A nanobody against a Paenibacillaceae endonuclease/exonuclease/phosphatase

The target, an endonuclease/exonuclease/phosphatase from Paenibacillaceae (possibly one domain of it): MNVITMTFNLRVNVDSDGSNAWPHRKHRAAAVITDASPDLFGTQEGSGAMLRDLDEALPEYGRIGTGRMGQGDRDGEHCAIYYKQADFSILQEGQFWLSETPEKPGSLGWDGSYPRICTWGLFQSTKDTGVRFYVVNTHFDHMGAVARQESAKLILDHIQRLRKEEALPVILMGDLNAGPGEAEIAILREALQDAYELLDEPAGRTFHDFKGGLEGEPIDYIFTTHDVEMVETIIYRDTYDGAYPSDHYPVSMKWRAASV

The starting nanobody: EVQLVESGGGLVQPGGSLRLSCAASGFTISRTDMAWFRQAPGKEREFVAESNEDSPEMYGASVVGRFTMSRDDSKNTVYLQMNSLRAEDTAVYYCAAALISPRGTLKPYWGQGTLVTVSS

Co-folded model of the target and the binder:
């Protein structure tokens, strides 16, 4: 079966964004998701209030994940995973902090300046119960280069443990706050497939500050384990009435899931 | 040209206080994540404090409760108020800004640093 997974940094709700603040663009965020119709998508920078707005606009999706500030955080930024709840069931879910103490909610990692989380789930197709896969969503620290590199290693260790329990496809997505030439991306690319390998041209920027444009390098990625058949990668650059859904472009990857 | 110029370092006794300043030019701090880091001799650079417009200030575990970061957007300047100073606070203190690189990635830009010495 074909599965579409999407990563989408929603841009936090701040008044200083003016006409681009979340209340003015939440309908555009919902519209790009509806148009792309992903089976699953990972969000970054969505507060609890923002995600409730998306839940209301996208009733066909359920979601997993909690906020980054501590245990049971409902209000802070999430790395949520949304899924078409008619098409997929959750068999397992978890969340850990990108730190030296991943089990400690709200912990700061290395040279990072904010708590950073990684949310993951084991999904099963309701249409073909032999189709199962892991999805992992994260958002790397923007200031701490050591934190980003160590976060990449920590996530690869976690993926390895998941696959020892059950050797299934894993889709990793998120805002990694790093260009293709940075060490943290090289660490991931050594172990995983990069969805940008499907593109005929360089991906270009994915962070565009509400200004659009093509030139530059991505910081939003989808990676997979090598047992994933990647089919198509799309970067969503459309406007809605002349304005963008976010200051990041969403990125999707279509892939073929095999029944076991 | 992006520049960050730290000032206010010096010699201070244990238990004393010091206020660092970082004057920014070539960008405005109002929408920029600004941070303080420090590096003691022979050690790796360590996170001290961060301020951005949307979240409470964050502090490293070794300084929380003693240091306070603030900003003055009208002067394009950030500050670090350091109280109850200890010998282990001796370091070069760096101001940093998270800015978009010409390639569209987010990167920290660093000042030259200001030396703080805590010694009796």
């Amino acid at each position: 079966m074909n599965v579409i997974t999407m990563t989408f940094n929603l841009r936090v709700n701040v008044d200083s964004d003016g006409s681009n603040a979340w209340p003015h663009r939440k309908h555009r965020a919902a519209a790009v998701i509806t148009d792309a119709s992903p089976d699953l998508f990972g969000t970054q920078e969505g507060s609890g209030a923002m995600l409730r707005d998306l839940d209301e606009a996208l009733p066909e999706y359920g979601r997993i994940g909690t906020g980054r500030m501590g245990q049971g955080d409902r209000d802070g930024e999430h790395c949520a995973i949304y899924y078409k709840q008619a098409d997929f069931s959750i068999l397992q879910e978890g969340q850990f902090w990108l730190s030296e103490t991943p089990e400690k909610p709200g912990s700061l990692g290395w040279d990072g300046s904010y708590p950073r989380i990684c949310t993951w789930g084991l999904f099963q197709s309701t249409k073909d119960t032999g189709v199962r896969f892991y999805v992992v969503n994260t958002h790397f620290d923007h200031m701490g280069a050591v934190a980003r590199q160590e976060s990449a290693k920590l996530i690869l260790d976690h993926i390895q443990r998941l696959r020892k329990e059950e050797a299934l496809p894993v889709i990793l997505m998120g805002d990694l706050n790093a260009g293709p030439g940075e060490a943290e991306i090289a660490i991931l690319r050594e172990a995983l497939q990069d969805a940008y390998e499907l593109l005929d041209e360089p991906a270009g920027r994915t962070f565009h500050d509400f200004k659009g444009g093509l030139e530059g390098e991505p910081i939003d990625y989808i990676f997979t384990t090598h047992d994933v058949e990647m089919v198509e990668t799309i970067i969503y650059r459309d406007t809605y009435d002349g304005a963008y859904p976010s200051d990041h472009y969403p990125v999707s990857m279509k892939w073929r899931a095999a029944s076991v | 040209e992006v520049q960050l110029v730290e000032s206010g370092g010096g010699l201070v006794q244990p238990g004393g206080s010091l206020r660092l300043s970082c004057a920014a030019s070539g960008f405005t701090i109002s929408r920029t994540d600004m941070a303080w880091f420090r590096q003691a001799p022979g050690k790796e650079r360590e996170f001290v404090a961060e301020s951005n417009e949307d979240s409470p200030e964050m502090y490293g575990a070794s300084v929380v409760g003693r240091f306070t970061m603030s900003r003055d957007d009208s002067k394009n300047t950030v500050y670090l108020q350091m109280n109850s100073l200890r010998a282990e606070d001796t370091a070069v203190y760096y101001c940093a800004a998270a800015l978009i690189s010409p390639r569209g990635t987010l990167k920290p830009y660093w000042g030259q640093g200001t030396l703080v010495t805590v010694s009796s």

Residues are numbered sequentially along each chain, without an antibody numbering scheme. Every structure and binding effect here is computed, and none is measured.

The site is made mostly of target loops. The nanobody's CDR1 reaches target Ser16, Asp17 and His142, while CDR2 lies across target Val14, Ser16, Ser113, Tyr114, Pro115 and His142. CDR3 meets target His142, Phe207, Glu217 and Ile219, and framework residues Phe37 and Phe47 cover target Asp111, Ser113 and Met143. Each round mutates the parent, meaning the best nanobody so far, and is judged against it.

Round 1. Problem: Does tryptophan in place of Glu53, in CDR2, strengthen, weaken or preserve binding? Solution: Weakens it, by this estimate. Glu53 hydrogen-bonds to target Ser16, whereas the variant has no reliable pose from which to read contacts. A bulky indole may fit poorly where a flexible carboxylate meets a small polar residue, but that is only an inference. The parent stays.

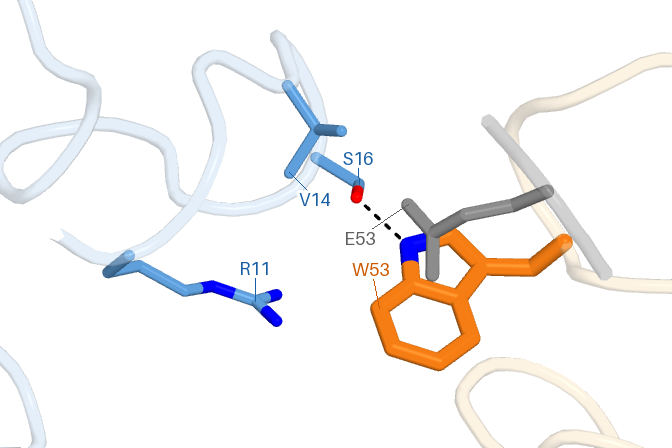
Tryptophan in place of Glu53 near target Arg11, Val14 and Ser16, with the old side chain gray, the new one orange and target residues blue. These views use one predicted model apiece and draw its polar contacts as dashes; the discussion ignores those that don't recur across predictions.

Round 2. Problem: With histidine in place of Arg103, in CDR3, would binding suffer? Solution: Yes, it is predicted to suffer. Arg103 lies against target Glu217, forming a salt bridge and a backbone-to-backbone hydrogen bond. The variant's placement is uncertain, but histidine is shorter and mostly uncharged at neutral pH, so it probably cannot supply that salt bridge. Arginine is retained.

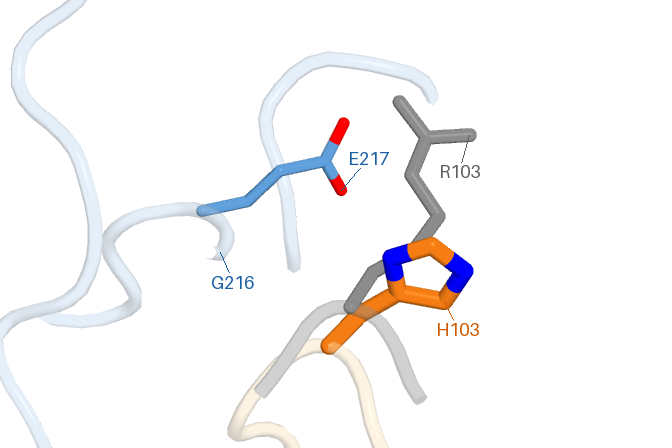
Histidine in place of Arg103, with target Gly216 and Glu217.

Round 3. Problem: Is phenylalanine in place of Pro102, in CDR3, a gain or a loss? Solution: Seemingly a loss for predicted binding. Pro102 only grazes target Arg205, and the variant cannot be placed with confidence, so contacts explain little. Proline restricts the backbone and may help hold the loop in shape, which phenylalanine would not do. The mutation is dropped.

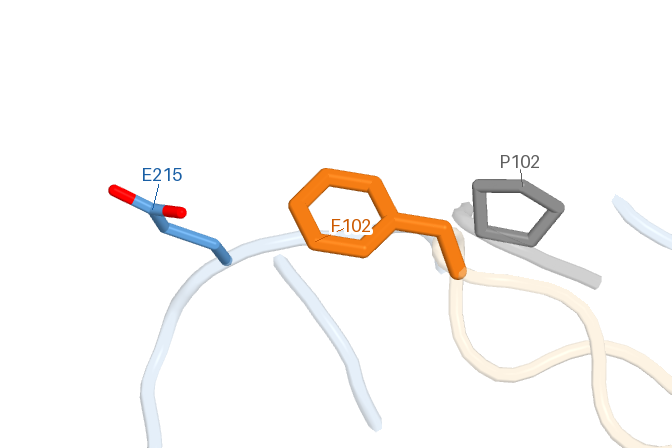
Phenylalanine in place of Pro102, with target Glu215.

Round 4. Problem: Phenylalanine in place of both Asn52 in CDR2 and Lys107 in CDR3 would impair recognition of the target. True? Solution: True, predicted recognition is greatly impaired. Asn52 rests against target Tyr114 and hydrogen-bonds to it, while Lys107 has no consistent partner. The variant yields no trustworthy pose. Phenylalanine cannot make asparagine's hydrogen bond, but the mutations come together, so neither can be assigned the blame. Both are discarded.

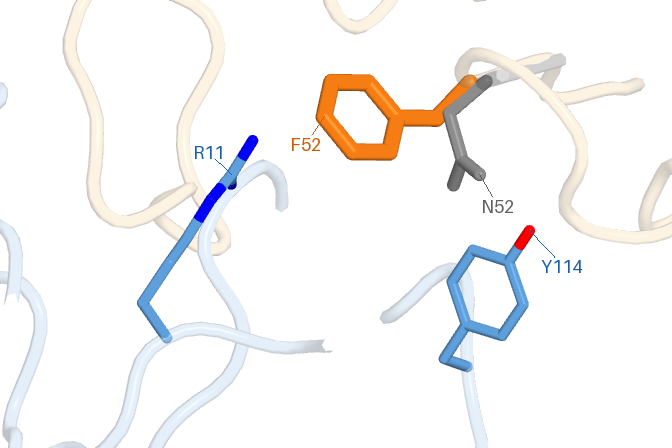
Phenylalanine in place of Asn52, with the variant laid onto the parent's pose beside target Arg11 and Tyr114.

Round 5. Problem: What verdict would you give alanine in place of Ser55, in CDR2? Solution: Neutral; computed binding is about flat. Both side chains merely brush target Tyr114, suggesting that the serine hydroxyl contributes little. The hydrogen bond from nanobody Asn52 to target Tyr114 also disappears, at no evident cost. The parent is unchanged.

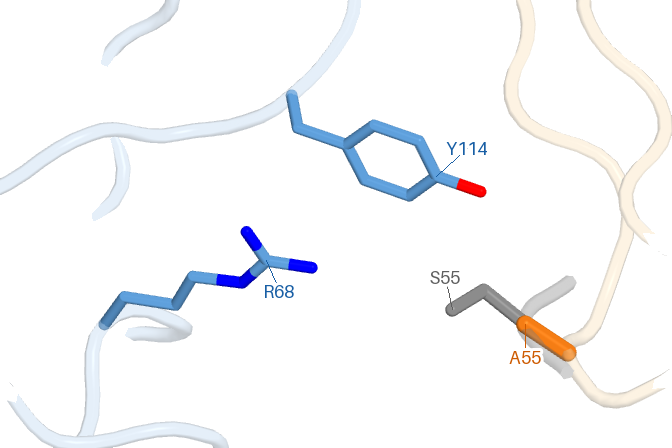
Alanine in place of Ser55, with target Arg68 and Tyr114.

Round 6. Problem: Does tyrosine in place of Ser55 help or hurt? Solution: It helps, in the prediction. Where serine hardly reaches target Tyr114, tyrosine leans on target Val12 and hydrogen-bonds to target Glu77. Reach probably matters: the ring and its hydroxyl find partners too distant for serine or alanine. The gain comes even though nanobody Glu53 loses its hydrogen bond to target Ser16, so losing that bond is unlikely to explain round 1 by itself. Tyr55 joins the parent.

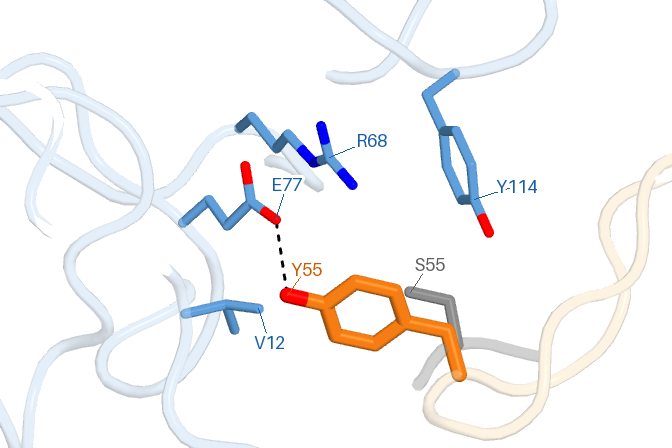
Tyrosine in place of Ser55, with target Val12, Arg68, Glu77 and Tyr114.

Round 7. Problem: Does valine in place of Pro108, in CDR3, strengthen, weaken or preserve binding? Solution: Strengthens it, by this estimate. Proline makes only glancing contact with target Met143, whereas valine settles against it. A branched nonpolar side chain suits methionine's greasy surface, and this closer fit plausibly accounts for the gain. Val108 is carried forward.

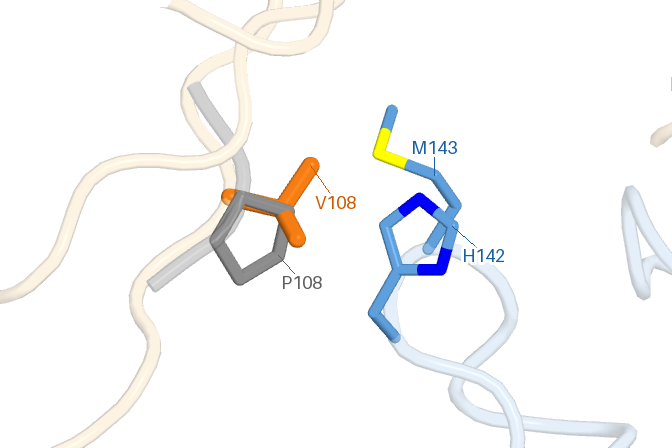
Valine in place of Pro108, with target His142 and Met143.

Round 8. Problem: With leucine in place of Gly104, in CDR3, would binding suffer? Solution: Yes, it is expected to suffer badly. Gly104 skims target Arg205, Phe207, Glu217 and Ile219, and the leucine variant has no dependable pose. Light contact with several neighbours need not mean there is a cavity to fill. The loop may pass too close for a bulky side chain, or may need backbone angles that glycine adopts easily. Glycine stays.

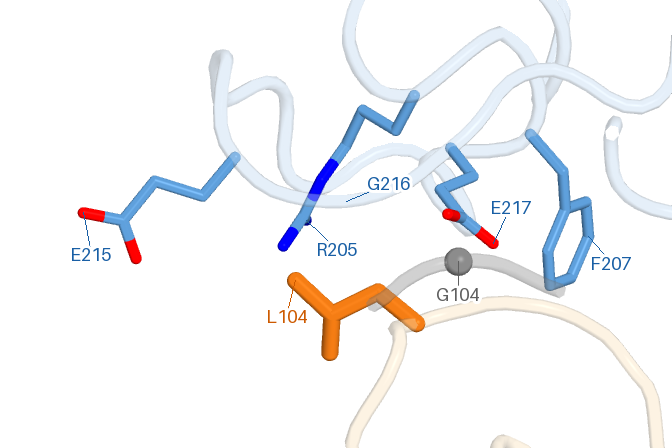
Leucine in place of Gly104, with target Arg205, Phe207, Glu215, Gly216 and Glu217.

Round 9. Problem: Is methionine in place of Ile100, in CDR3, a gain or a loss? Solution: Seemingly neither; the prediction is a wash. Either residue rests on target Phe207, which suggests that this ring accepts nonpolar partners of different shapes. Nanobody Thr105 loses contact with target Glu217, and nanobody Leu106 with target His142, with little net effect. The parent keeps isoleucine.

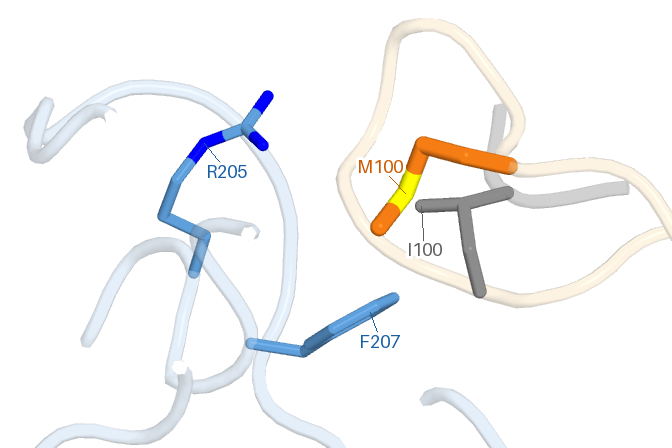
Methionine in place of Ile100, with target Arg205 and Phe207.

Round 10. Problem: Leucine in place of Glu50, in CDR2, would impair recognition. True? Solution: Not true; predicted recognition improves. Glu50 hydrogen-bonds to target Ser113 and His142 and lies against target Ser113 and Tyr114. Leucine gives up the hydrogen bonds, keeps the packing and also reaches target Met143. Elsewhere, a salt bridge from nanobody Asp54 to target Arg11 is lost. Burying a carboxylate means stripping away its water, and the hydrogen bonds may not repay that cost here. Leu50 enters the parent.

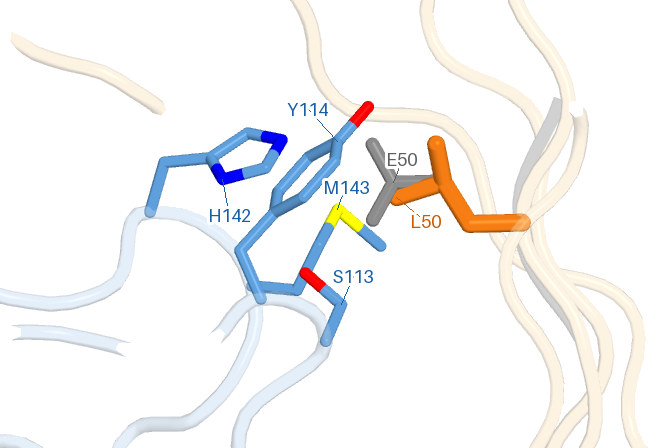
Leucine in place of Glu50, with target Ser113, Tyr114, His142 and Met143.

Round 11. Problem: What verdict would you give isoleucine in place of Gly104 together with asparagine in place of Val108, both in CDR3? Solution: Very unfavourable; computed binding drops steeply. Unlike the lightly touching glycine, Ile104 presses on target Arg205, Phe207, His208 and Lys211. Asn108 keeps valine's contact with target Met143 and adds a hydrogen bond to its backbone. Nanobody Ala35 now meets target Met143 as well, but nanobody Leu50 leaves it, and the hydrogen bonds from nanobody Arg31 to the target Ser16 backbone and from nanobody Asn52 to target Tyr114 vanish. Bulk at position 104 may displace the binder, which would fit round 8, though the asparagine's share is unknown. Neither mutation is kept.

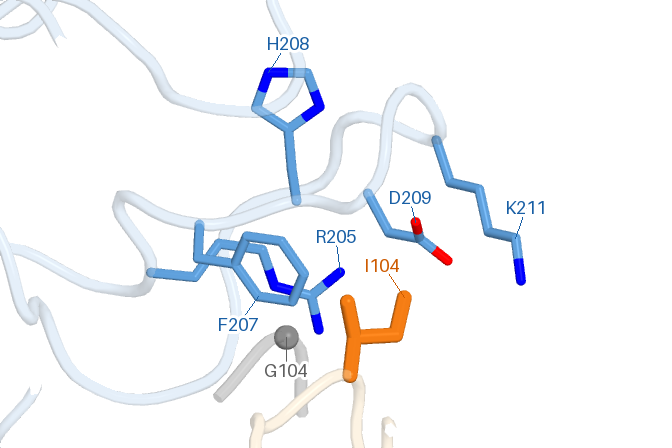
Isoleucine in place of Gly104, with the parent laid onto the new pose beside target Arg205, Phe207, His208, Asp209 and Lys211.

Round 12. Problem: Does threonine in place of Tyr59, in CDR2, help or hurt? Solution: It hurts greatly, in the prediction. Both residues scarcely reach target Leu108, so direct contact does not explain the result. Nanobody Arg31 gains a hydrogen bond to target Ser16, while nanobody Asn52 and Tyr55 lose theirs to target Tyr114 and Glu77, respectively. Perhaps the ring of Tyr59 supports CDR2 from within the nanobody. Tyrosine remains.

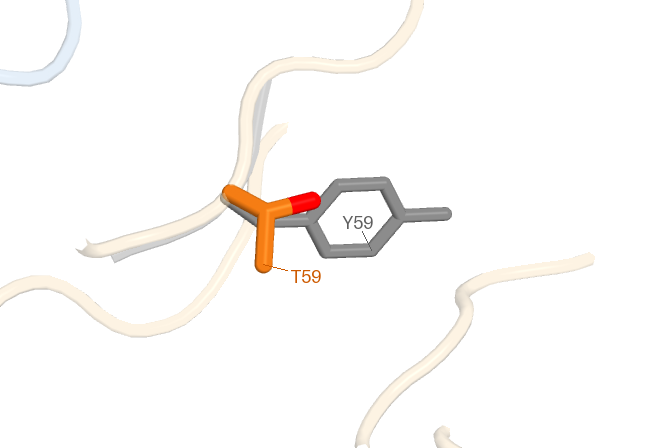
Threonine in place of Tyr59, with no target residue near enough to be drawn.

Round 13. Problem: Does tyrosine in place of Asp54 in CDR2, together with tryptophan in place of Leu106 in CDR3, strengthen, weaken or preserve binding? Solution: Strengthens it, by this estimate. Asp54 touches target Val14 and hydrogen-bonds to target Ser16; tyrosine drops that bond and covers both target Val12 and Val14. Trp106 keeps leucine's contact with target His142 and extends to target Asn177, adding packing and a hydrogen bond. Nanobody Glu53 regains its bond to target Ser16 and nanobody Met58 picks up target Met69 and Pro115, while nanobody Leu50 parts from target Met143. Both rings plausibly bury more surface, but the credit cannot be divided. Both are carried forward.

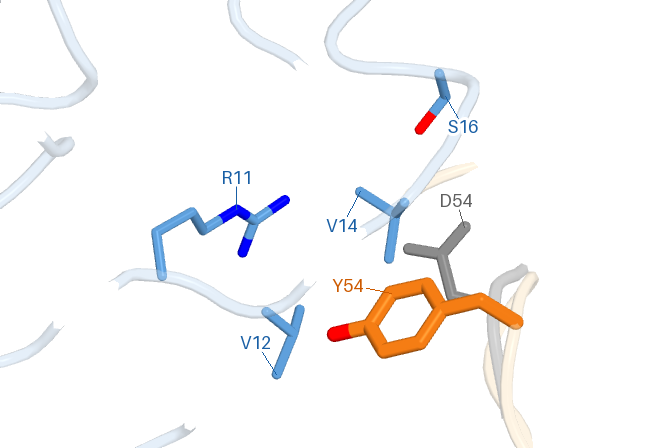
Tyrosine in place of Asp54, with target Arg11, Val12, Val14 and Ser16.

Round 14. Problem: With methionine in place of Tyr54, in CDR2, would binding suffer? Solution: No, it is expected to hold about steady. Methionine covers target Val12 and Val14 just as tyrosine does, so an aromatic ring seems unnecessary. Nanobody Phe37 loses contact with target Met143 without a clear penalty. The parent keeps Tyr54.

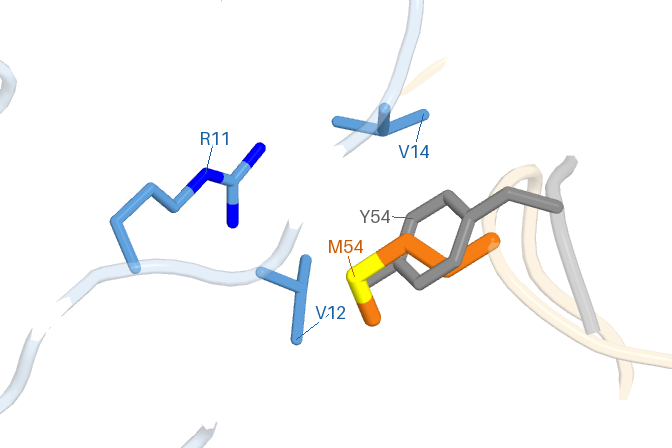
Methionine in place of Tyr54, with target Arg11, Val12 and Val14.

Round 15. Problem: Is arginine in place of Tyr54 a gain or a loss? Solution: Seemingly neither, for modelled binding. Arginine also lies across target Val12 and Val14, although it brings a positive charge close to target Arg11. Nanobody Phe37 loses target Asp111 and Met143, and nanobody Phe47 loses target Gly112. The contacts do not show why these changes cost so little, but tyrosine, methionine and arginine all offer the valines a stretch of nonpolar surface. Tyr54 stays.

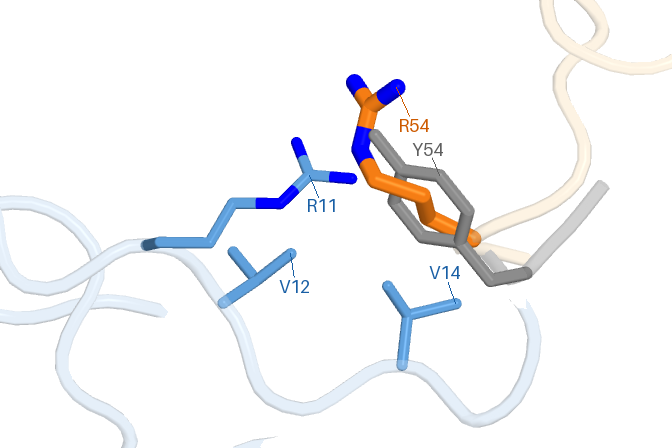
Arginine in place of Tyr54, with target Arg11, Val12 and Val14.

The best design is the one from round 13, carrying Leu50, Tyr54, Tyr55, Trp106 and Val108. It is predicted to bind far better than the starting nanobody, and its interface is modelled with confidence.

Its sequence: EVQLVESGGGLVQPGGSLRLSCAASGFTISRTDMAWFRQAPGKEREFVALSNEYYPEMYGASVVGRFTMSRDDSKNTVYLQMNSLRAEDTAVYYCAAALISPRGTWKVYWGQGTLVTVSS

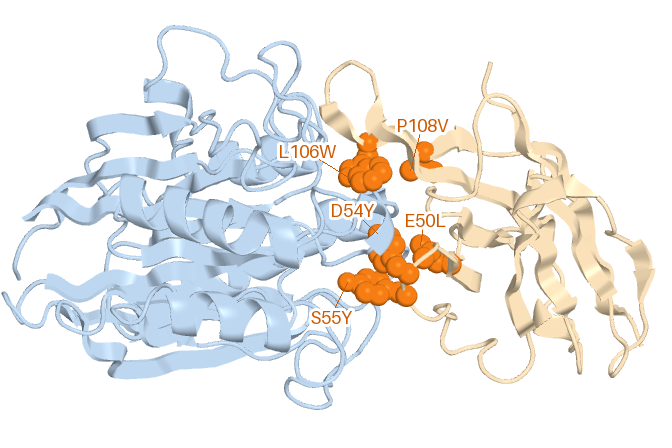
The whole final complex, with the target pale blue, the nanobody pale orange and the side chains that differ from the start as orange spheres.

What, then, does this target want? In CDR2, the predictions favor leucine over glutamate at position 50, against target Ser113 and Tyr114, and a tyrosine at 55 that reaches target Glu77. At 54, tyrosine, methionine and arginine serve about equally over target Val12 and Val14. In CDR3, they favor a nonpolar residue at 100 on target Phe207, arginine at 103 for target Glu217, and valine at 108 on target Met143. Tryptophan at 106 fits target His142 and Asn177, though it is tested only alongside Tyr54. Nanobody Arg31, Asp33, Phe37, Phe47, Met58 and Thr105 also carry the modelled interface, but are never varied.

The predictions argue against tryptophan at 53, histidine at 103 and the pair of phenylalanines at 52 and 107. They also favor leaving Tyr59, Pro102 and Gly104 alone, with particular caution about bulk at 104, since a residue that makes little contact may still shape the loop that binds.